# Editing a nanobody against an Rrf2 family regulator

The nanobody in this study covers a mostly helical surface of a bacterial Rrf2 family transcriptional regulator. The patch mixes small alanine side chains with charged residues and exposed backbone. Every structure and binding effect described here is a plausible estimate from structure prediction, and none has been measured.

Target sequence: MITRKTDYAIRCVLHLAESQKDVVMLDEIARKREISKSFLAKILQTLVKAGIVQSTRGKKGGFRLAKRAADISLLDVVESIEGPVSMNICAVDKKKCGLHSTCGVHPVWVEIRADVENRLRQMNFAELAASKKAVLNNKNIAS

Starting nanobody: DVQLQASGGGSVQAGGSLRLSCVASQNISNVKLVGWYRQVPGSQRERVALIYKGEPSYAGSVEGRFTISRDNAKNSIYLQMNNLKPEDSAVYYCRAVYRGSYWGQGTQVTVSS

Co-folded model of the target and the binder:
């Protein structure tokens, strides 16, 4: 399941991908995304440790993507916060499932997990940023 | 609506080159995302290369062999494909994201051993 922390992390990365600025200050992200500064700081620290976001020090300090938006997958962000994606413990570690030896459902969970991972891996933040604006523009246009 | 017309596909032997072209029906200079994707039957369409806010990016399988470019004066998007491999065989689609996601009709690339 995607947590509130993961949801805000995705929104932070999306904000950076959309920005015209080279470096975006924490205060701007917090204000525009309506996130407390302390919660946002924790999220950004995690993203920095994962190599998704890069911080800069000093009076012009702030945050930027550590890679091109097209090179950051949705899976990268989800896994940086949650760890490996799992629909069921059986799909991640067969030994931790107490029913694995008699469970006819385990292969289904393995397949579902792989499908979810593949879809998340193929979604990148350049496409997400462009599609978000395209969807908003389409809502404002009578066909 | 933006209409995209892809061309330049064909058959080549492994190691060969092709250049794909995609012409847009209207000015695309303000379009932030353009790209090339490919699809083999029974699979999802996959990213090959894109330009987002002027910066090109490539799938790992084609990096170093393919080059995406755009020519805003000609409303065109190009994919130069060098050192082609049989696994590059697919229908190639151009894409522009502008108030909607628009796709070309596709152009077949077939690479023989």
């Amino acid at each position: 399941m995607i947590t509130r922390k993961t949801d805000y992390a995705i929104r932070c990365v999306l904000h950076l991908a959309e920005s015209q600025k080279d470096v975006v200050m924490l205060d701007e992200i917090a204000r525009k995304r309506e996130i407390s500064k302390s919660f946002l700081a924790k999220i950004l620290q995690t993203l920095v440790k994962a190599g998704i976001v890069q911080s800069t020090r000093g009076k012009k300090g702030g945050f930027r993507l550590a890679k091109r938006a097209a090179d950051i997958s949705l899976l990268d962000v989800v896994e940086s916060i949650e760890g490996p994606v799992s629909m069921n413990i059986c799909a991640v570690d067969k030994k931790k499932c107490g029913l694995h030896s008699t469970c006819g459902v385990h292969p289904v969970w393995v397949e579902i997990r792989a499908d979810v991972e593949n879809r998340l891996r193929q979604m990148n933040f350049a496409e997400l940023a462009a599609s978000k604006k395209a969807v908003l523009n389409n809502k404002n246009i009578a066909s | 609506d933006v209409q995209l017309q892809a061309s330049g596909g064909g058959s080549v032997q492994a190691g060969g080159s092709l250049r794909l072209s995609c012409v847009a029906s209207q000015n695309i200079s303000n379009v932030k995302l353009v790209g090339w994707y490919r699809q083999v039957p029974g699979s999802q369409r996959e990213r090959v290369a894109l330009i987002y806010k002027g910066e090109p990016s490539y799938a790992g399988s084609v990096e170093g062999r393919f080059t995406i470019s755009r020519d805003n004066a000609k409303n065109s998007i190009y994919l130069q494909m060098n050192n082609l491999k049989p696994e590059d065989s697919a229908v190639y689609y151009c894409r522009a994201v502008y108030r909607g996601s628009y796709w070309g009709q596709g152009t077949q690339v077939t690479v023989s051993s």

Residues are numbered sequentially along each chain, without an antibody numbering scheme. The nanobody's CDR2 loop meets target A17, S19 and the stretch from R68 to D71. Its CDR1, CDR3 and framework residue Y37 gather around target A126, E127 and A130. Each candidate is made by editing the best design so far, called the parent, and all edits are in the binder.

## 1. L50R

L50, in CDR2, rests against target A70 and E127. Variant L50R leads to a large predicted loss of affinity, and the parent stays.

The model cannot place this candidate reliably. Arginine might seem a good partner for E127, but the space beside A70 probably suits a compact hydrocarbon better than a long, charged side chain.

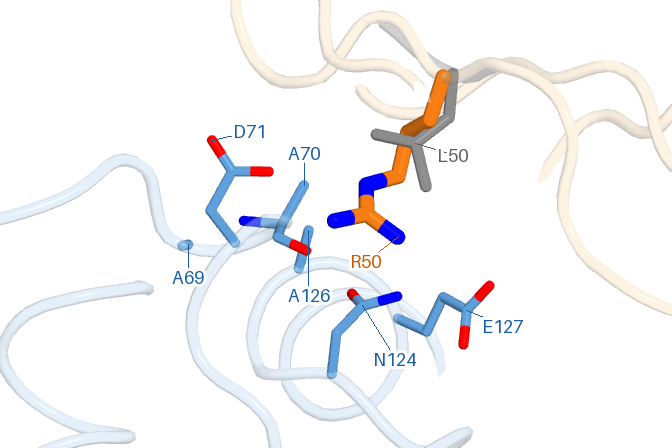
L50R laid onto the parent's pose near target A70, D71 and E127, with the old side chain gray, the new one orange and target residues blue. Only one of the repeated predictions is pictured each time, with dashes for its possible hydrogen bonds; the discussion ignores those that don't recur across predictions.

## 2. Y98D/S101D

Neither Y98 nor S101, both in CDR3, makes a lasting contact with the target. Compared with the parent, Y98D/S101D produces tighter predicted binding, so both edits are carried forward.

D98 only grazes target A134 and N137, and D101 grazes target S131 and A134. Such light contacts hardly explain the gain. Negative charge may suit the nearby target lysines K132 and K133, but neither edit can be credited separately.

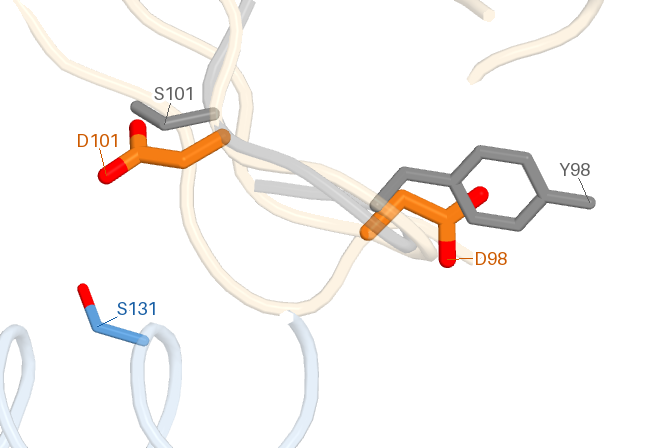
Y98D/S101D, with target S131.

## 3. Y52K

Y52, in CDR2, hydrogen bonds to the backbone of target A17 and lies against target A69 and A126. Y52K appears highly detrimental to predicted binding and is dropped.

No dependable pose emerges. Lysine replaces a broad ring with a flexible, charged chain, and shielding that charge from water among alanines is likely to be costly.

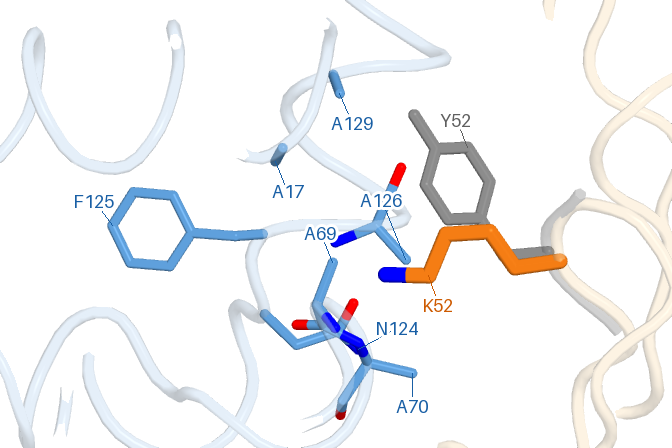
Y52K laid onto the parent's pose near target A17, A69 and A126.

## 4. L33F/G100R

L33, in CDR1, sits against target A126, E127 and A130, while G100, in CDR3, brushes target A134 and N138. The pair gives a large predicted affinity loss, and the parent is kept.

The complex is too uncertain to reveal new contacts. Phenylalanine could crowd the target helix, or arginine could disturb the loop, and this candidate cannot separate the two.

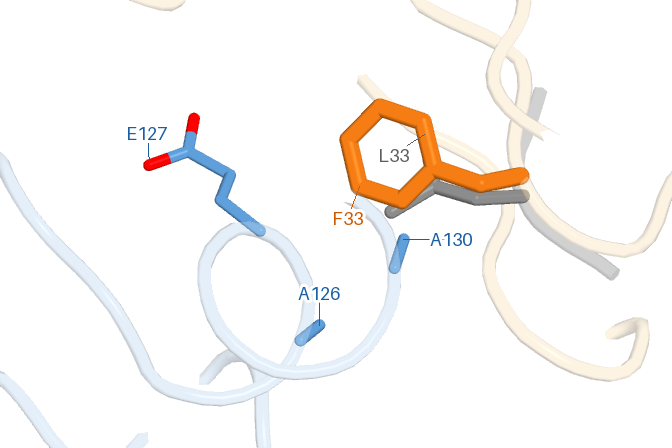
L33F, with target A126, E127 and A130.

## 5. G100Q

This candidate changes only G100, with its faint contact to target A134 and N138. Relative to the parent, G100Q produces much looser predicted binding and is discarded.

Again the binding mode is unresolved. Glycine allows backbone angles and close approaches that other residues resist, so a need for flexibility or space would fit both the glutamine and arginine results.

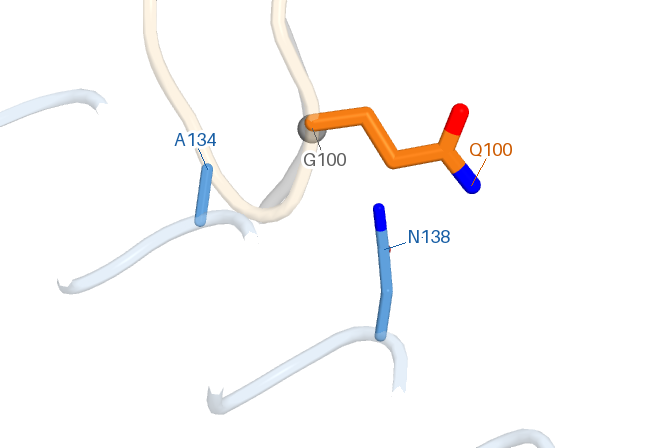
G100Q laid onto the parent's pose near target A134 and N138.

## 6. S57N

S57, in CDR2, forms a hydrogen bond with target D71. S57N appears very damaging to predicted binding, so serine stays.

The model finds no convincing placement. Asparagine can also donate a hydrogen bond, but its larger amide may not fit where the short hydroxyl meets D71.

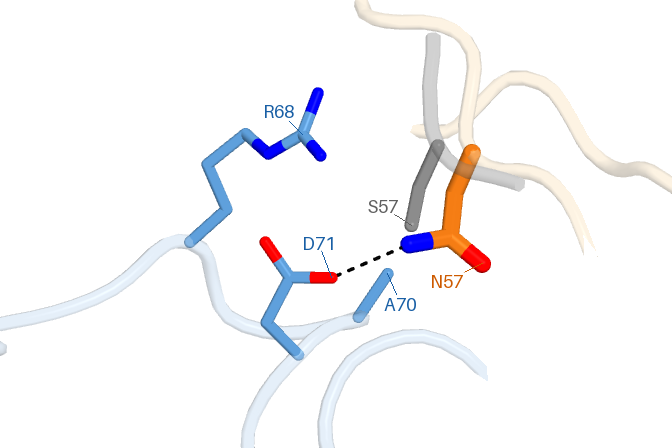
S57N, with target R68, A70 and D71.

## 7. D98T

D98, in CDR3, lightly touches target A134 and N137. Variant D98T brings a steep predicted drop in affinity and is rejected.

No reliable pose results, and the parent's sparse contacts here do not account for that. Aspartate may matter through its charge or its influence on loop shape.

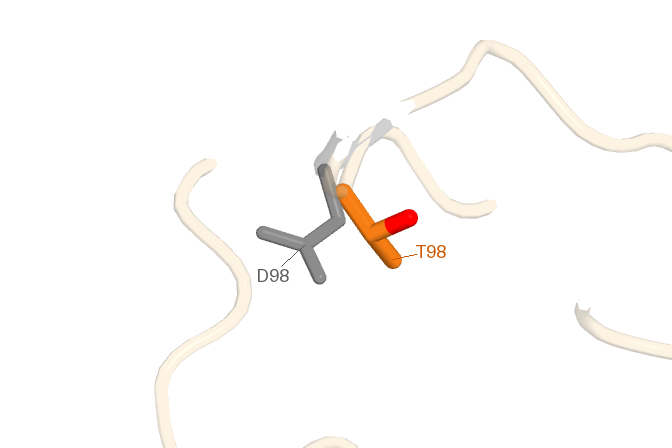
D98T laid onto the parent's pose, with no target residue close enough to draw.

## 8. Y52F/R95L

Y52 links to the backbone of target A17 and contacts target A69 and A126. R95, in CDR3, forms a salt bridge with target E127 and a hydrogen bond with target S131. Against the parent, Y52F/R95L produces looser predicted binding, and neither edit is kept.

F52 lies against target A69, A126 and A129 but lacks the hydroxyl that reached A17. L95 has no stable contact, and binder L50 loses touch with target A70. The missing polar bonds probably explain the decline, though each edit's share is unknown.

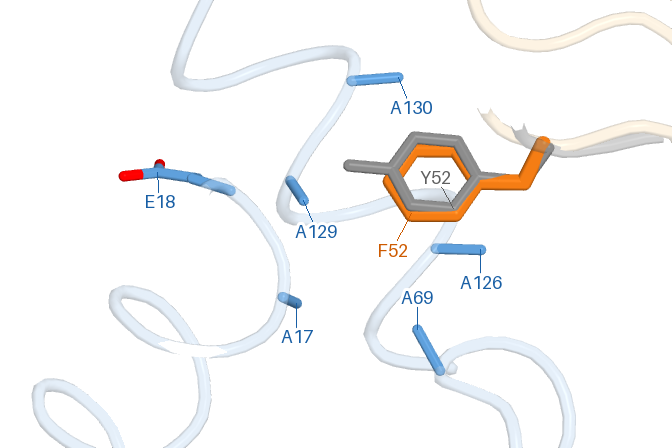
Y52F, with target A17, A69, A126 and A129.

## 9. V97L

V97, in CDR3, rests on target A130. V97L appears beneficial to predicted binding, and this candidate becomes the parent.

Leucine reaches target E127 as well as A130, suggesting that its extra length fills space along the helix. Elsewhere, binder K32 settles against target A130 and is no longer close to the like charge of target K133. Binder R47 gains a salt bridge with target D71, and binder Y52 picks up target A129. These shifts may contribute too.

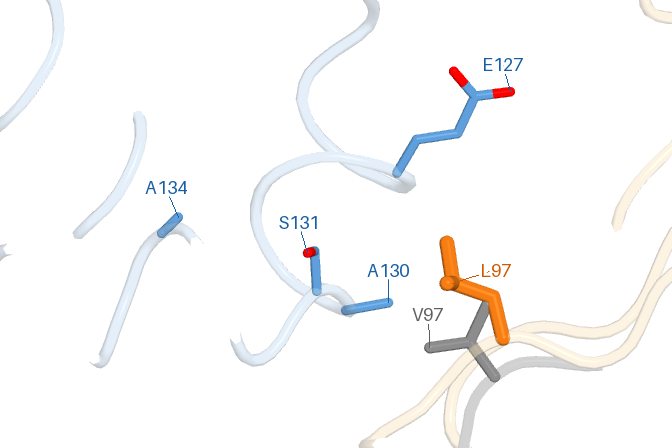
V97L, with target E127, A130, S131 and A134.

## 10. V31I

V31, in CDR1, has no persistent contact with the target. Variant V31I comes out at roughly equal predicted affinity, and the parent is retained.

Isoleucine does not engage the target either, so its extra carbon presumably has nothing to add to the interface.

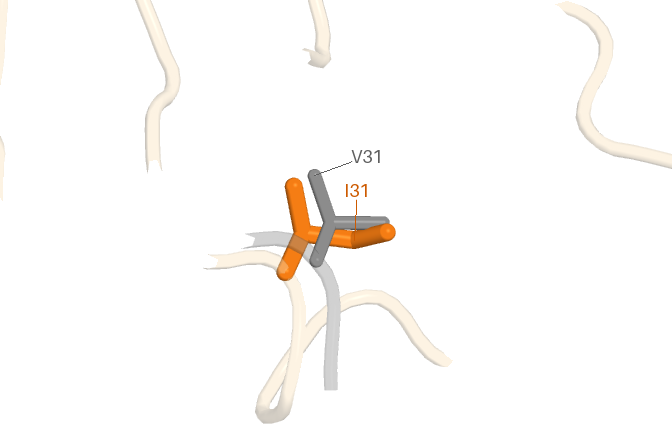
V31I, with no target residue close enough to draw.

## 11. R99G

R99, in CDR3, leans against target K132. Compared with the parent, R99G produces tighter predicted binding and is carried forward.

G99 makes a backbone-to-backbone hydrogen bond with target A130. Removing the side chain probably lets the loop approach the helix, and it takes a positive charge away from K132. The gain comes despite losing the salt bridge between binder R47 and target D71.

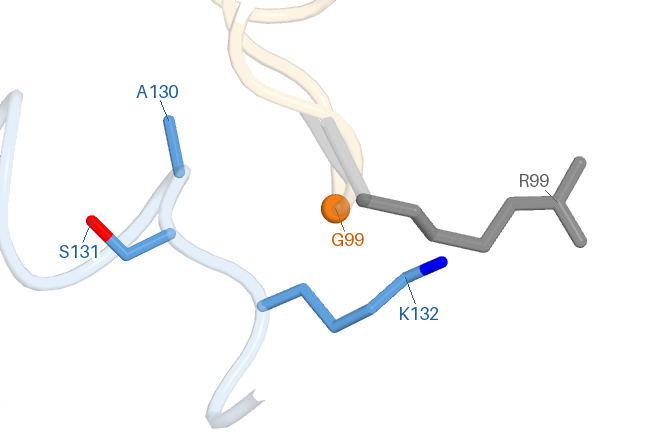
R99G, with target A130, S131 and K132.

## 12. L33Y

L33 of CDR1 contacts target A126, E127 and A130. L33Y appears detrimental to predicted binding, so leucine remains.

Tyrosine touches the same residues, but its neighbors suffer. Binder Y37 loses both its hydrogen bond and its packing with target E127, and binder K32 leaves target A130. A ring seems too bulky here, which would also fit the earlier candidate containing L33F.

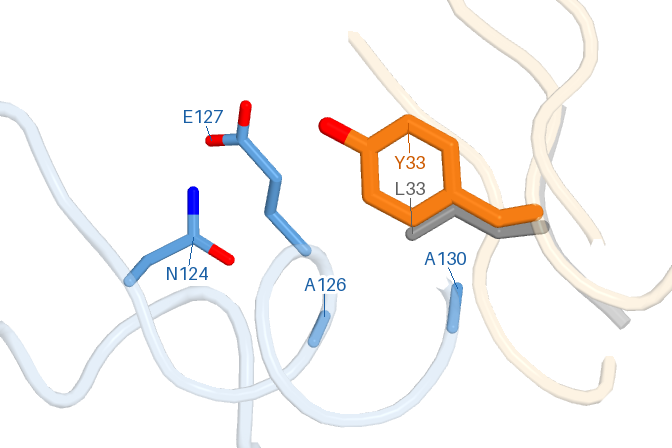
L33Y, with target A126, E127 and A130.

## 13. D98Y/G99R

In CDR3, D98 now skims target A130, while G99 bonds to that residue's backbone. Variant D98Y/G99R, which restores both starting residues, shows a large predicted affinity loss and is set aside.

The model gives no trustworthy pose. The pair removes an acid, adds a base and may disrupt the backbone bond. The direction agrees with earlier results at both positions, but the contacts do not explain the severity.

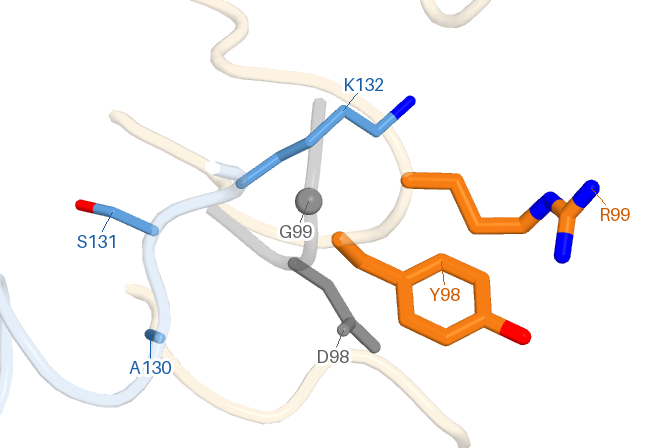
D98Y/G99R laid onto the parent's pose near target A130, S131 and K132.

## 14. V31I

V31 still makes no steady contact in the current parent, which now carries G99. Here V31I produces about equivalent predicted binding and is not adopted.

I31 again stays clear of the target, so the change in CDR3 seems to have given it no new role.

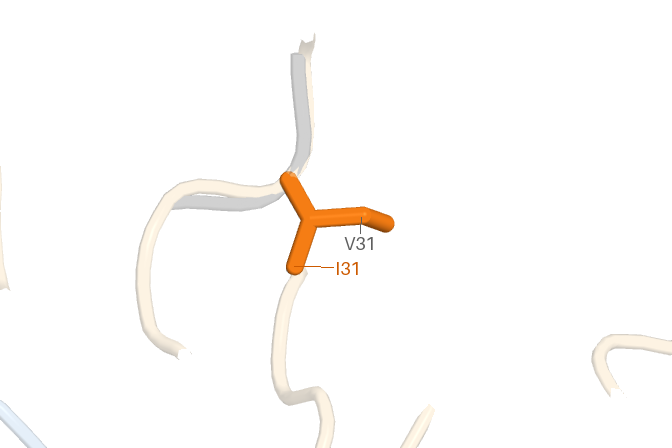
V31I with the old binder laid onto the new pose, and no target residue close enough to draw.

## 15. Y52R

Y52 still bonds to the backbone of target A17 and lies against target A69 and A126. Y52R appears strongly detrimental to predicted binding, leaving the parent in place.

Arginine keeps the bond to A17 and the contact with A126, but loses A69. The hydrogen bonds from binder S57 to target D71 and from binder G99 to target A130 also vanish. As with lysine, a long cation seems ill suited to this site, even when it can bond to the backbone.

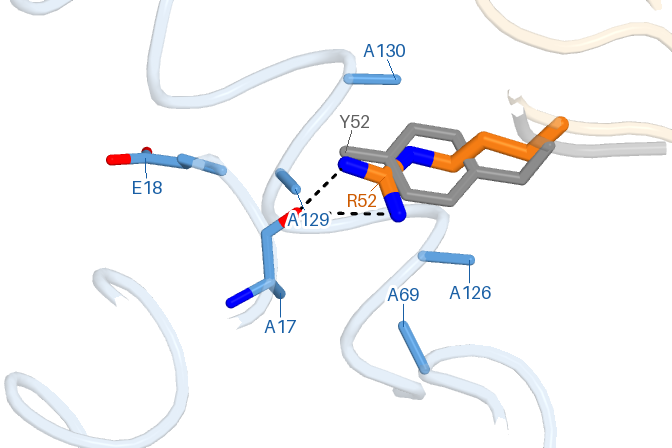
Y52R, with target A17, A69 and A126.

## 16. Y52A

This edit removes the ring and hydroxyl with which Y52 engages target A17, A69 and A126. Variant Y52A gives a predicted affinity loss, and tyrosine is kept.

Alanine only just reaches target A126, and a regained salt bridge between binder R47 and target D71 does not compensate. The decline is milder than with lysine or arginine, suggesting that a misplaced charge costs more here than empty space.

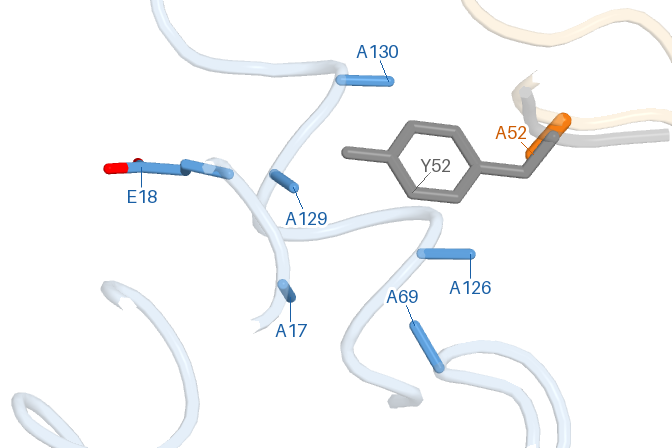
Y52A, with target A17, A69 and A126.

## What this target wants from a binder

The best design is candidate 11, carrying V97L/Y98D/R99G/S101D. It is predicted to bind far better than the starting nanobody, although its modelled interface is only moderately certain.

Final nanobody: DVQLQASGGGSVQAGGSLRLSCVASQNISNVKLVGWYRQVPGSQRERVALIYKGEPSYAGSVEGRFTISRDNAKNSIYLQMNNLKPEDSAVYYCRALDGGDYWGQGTQVTVSS

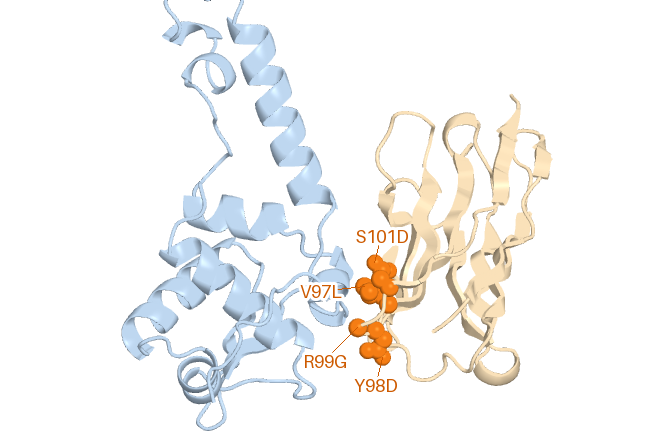
The final complex, with the target pale blue, the binder pale orange and the side chains that differ from the start as orange spheres.

Along the target surface from A126 to A130, the predictions favor medium aliphatic side chains, with leucine at binder positions 33 and 97. Target E127 is held by a hydrogen bond from binder Y37 and a salt bridge from binder R95, though neither position is tested alone.

In CDR2, they favor leucine at 50 against target A70, a small hydroxyl at 57 for target D71, and tyrosine at 52, which combines a ring for the target's alanines with a donor for its A17 backbone. Binder K53 bonds to the backbone of target A17 and S19, while binder E55 and P56 engage target R68. These positions remain untested.

In CDR3, the predictions favor glycine at 99 and 100 and aspartate at 98, with D101 supported only as part of a pair. They argue against positive charge at 50, 52 or 99, an aromatic ring at 33, and larger side chains at 57 or 100.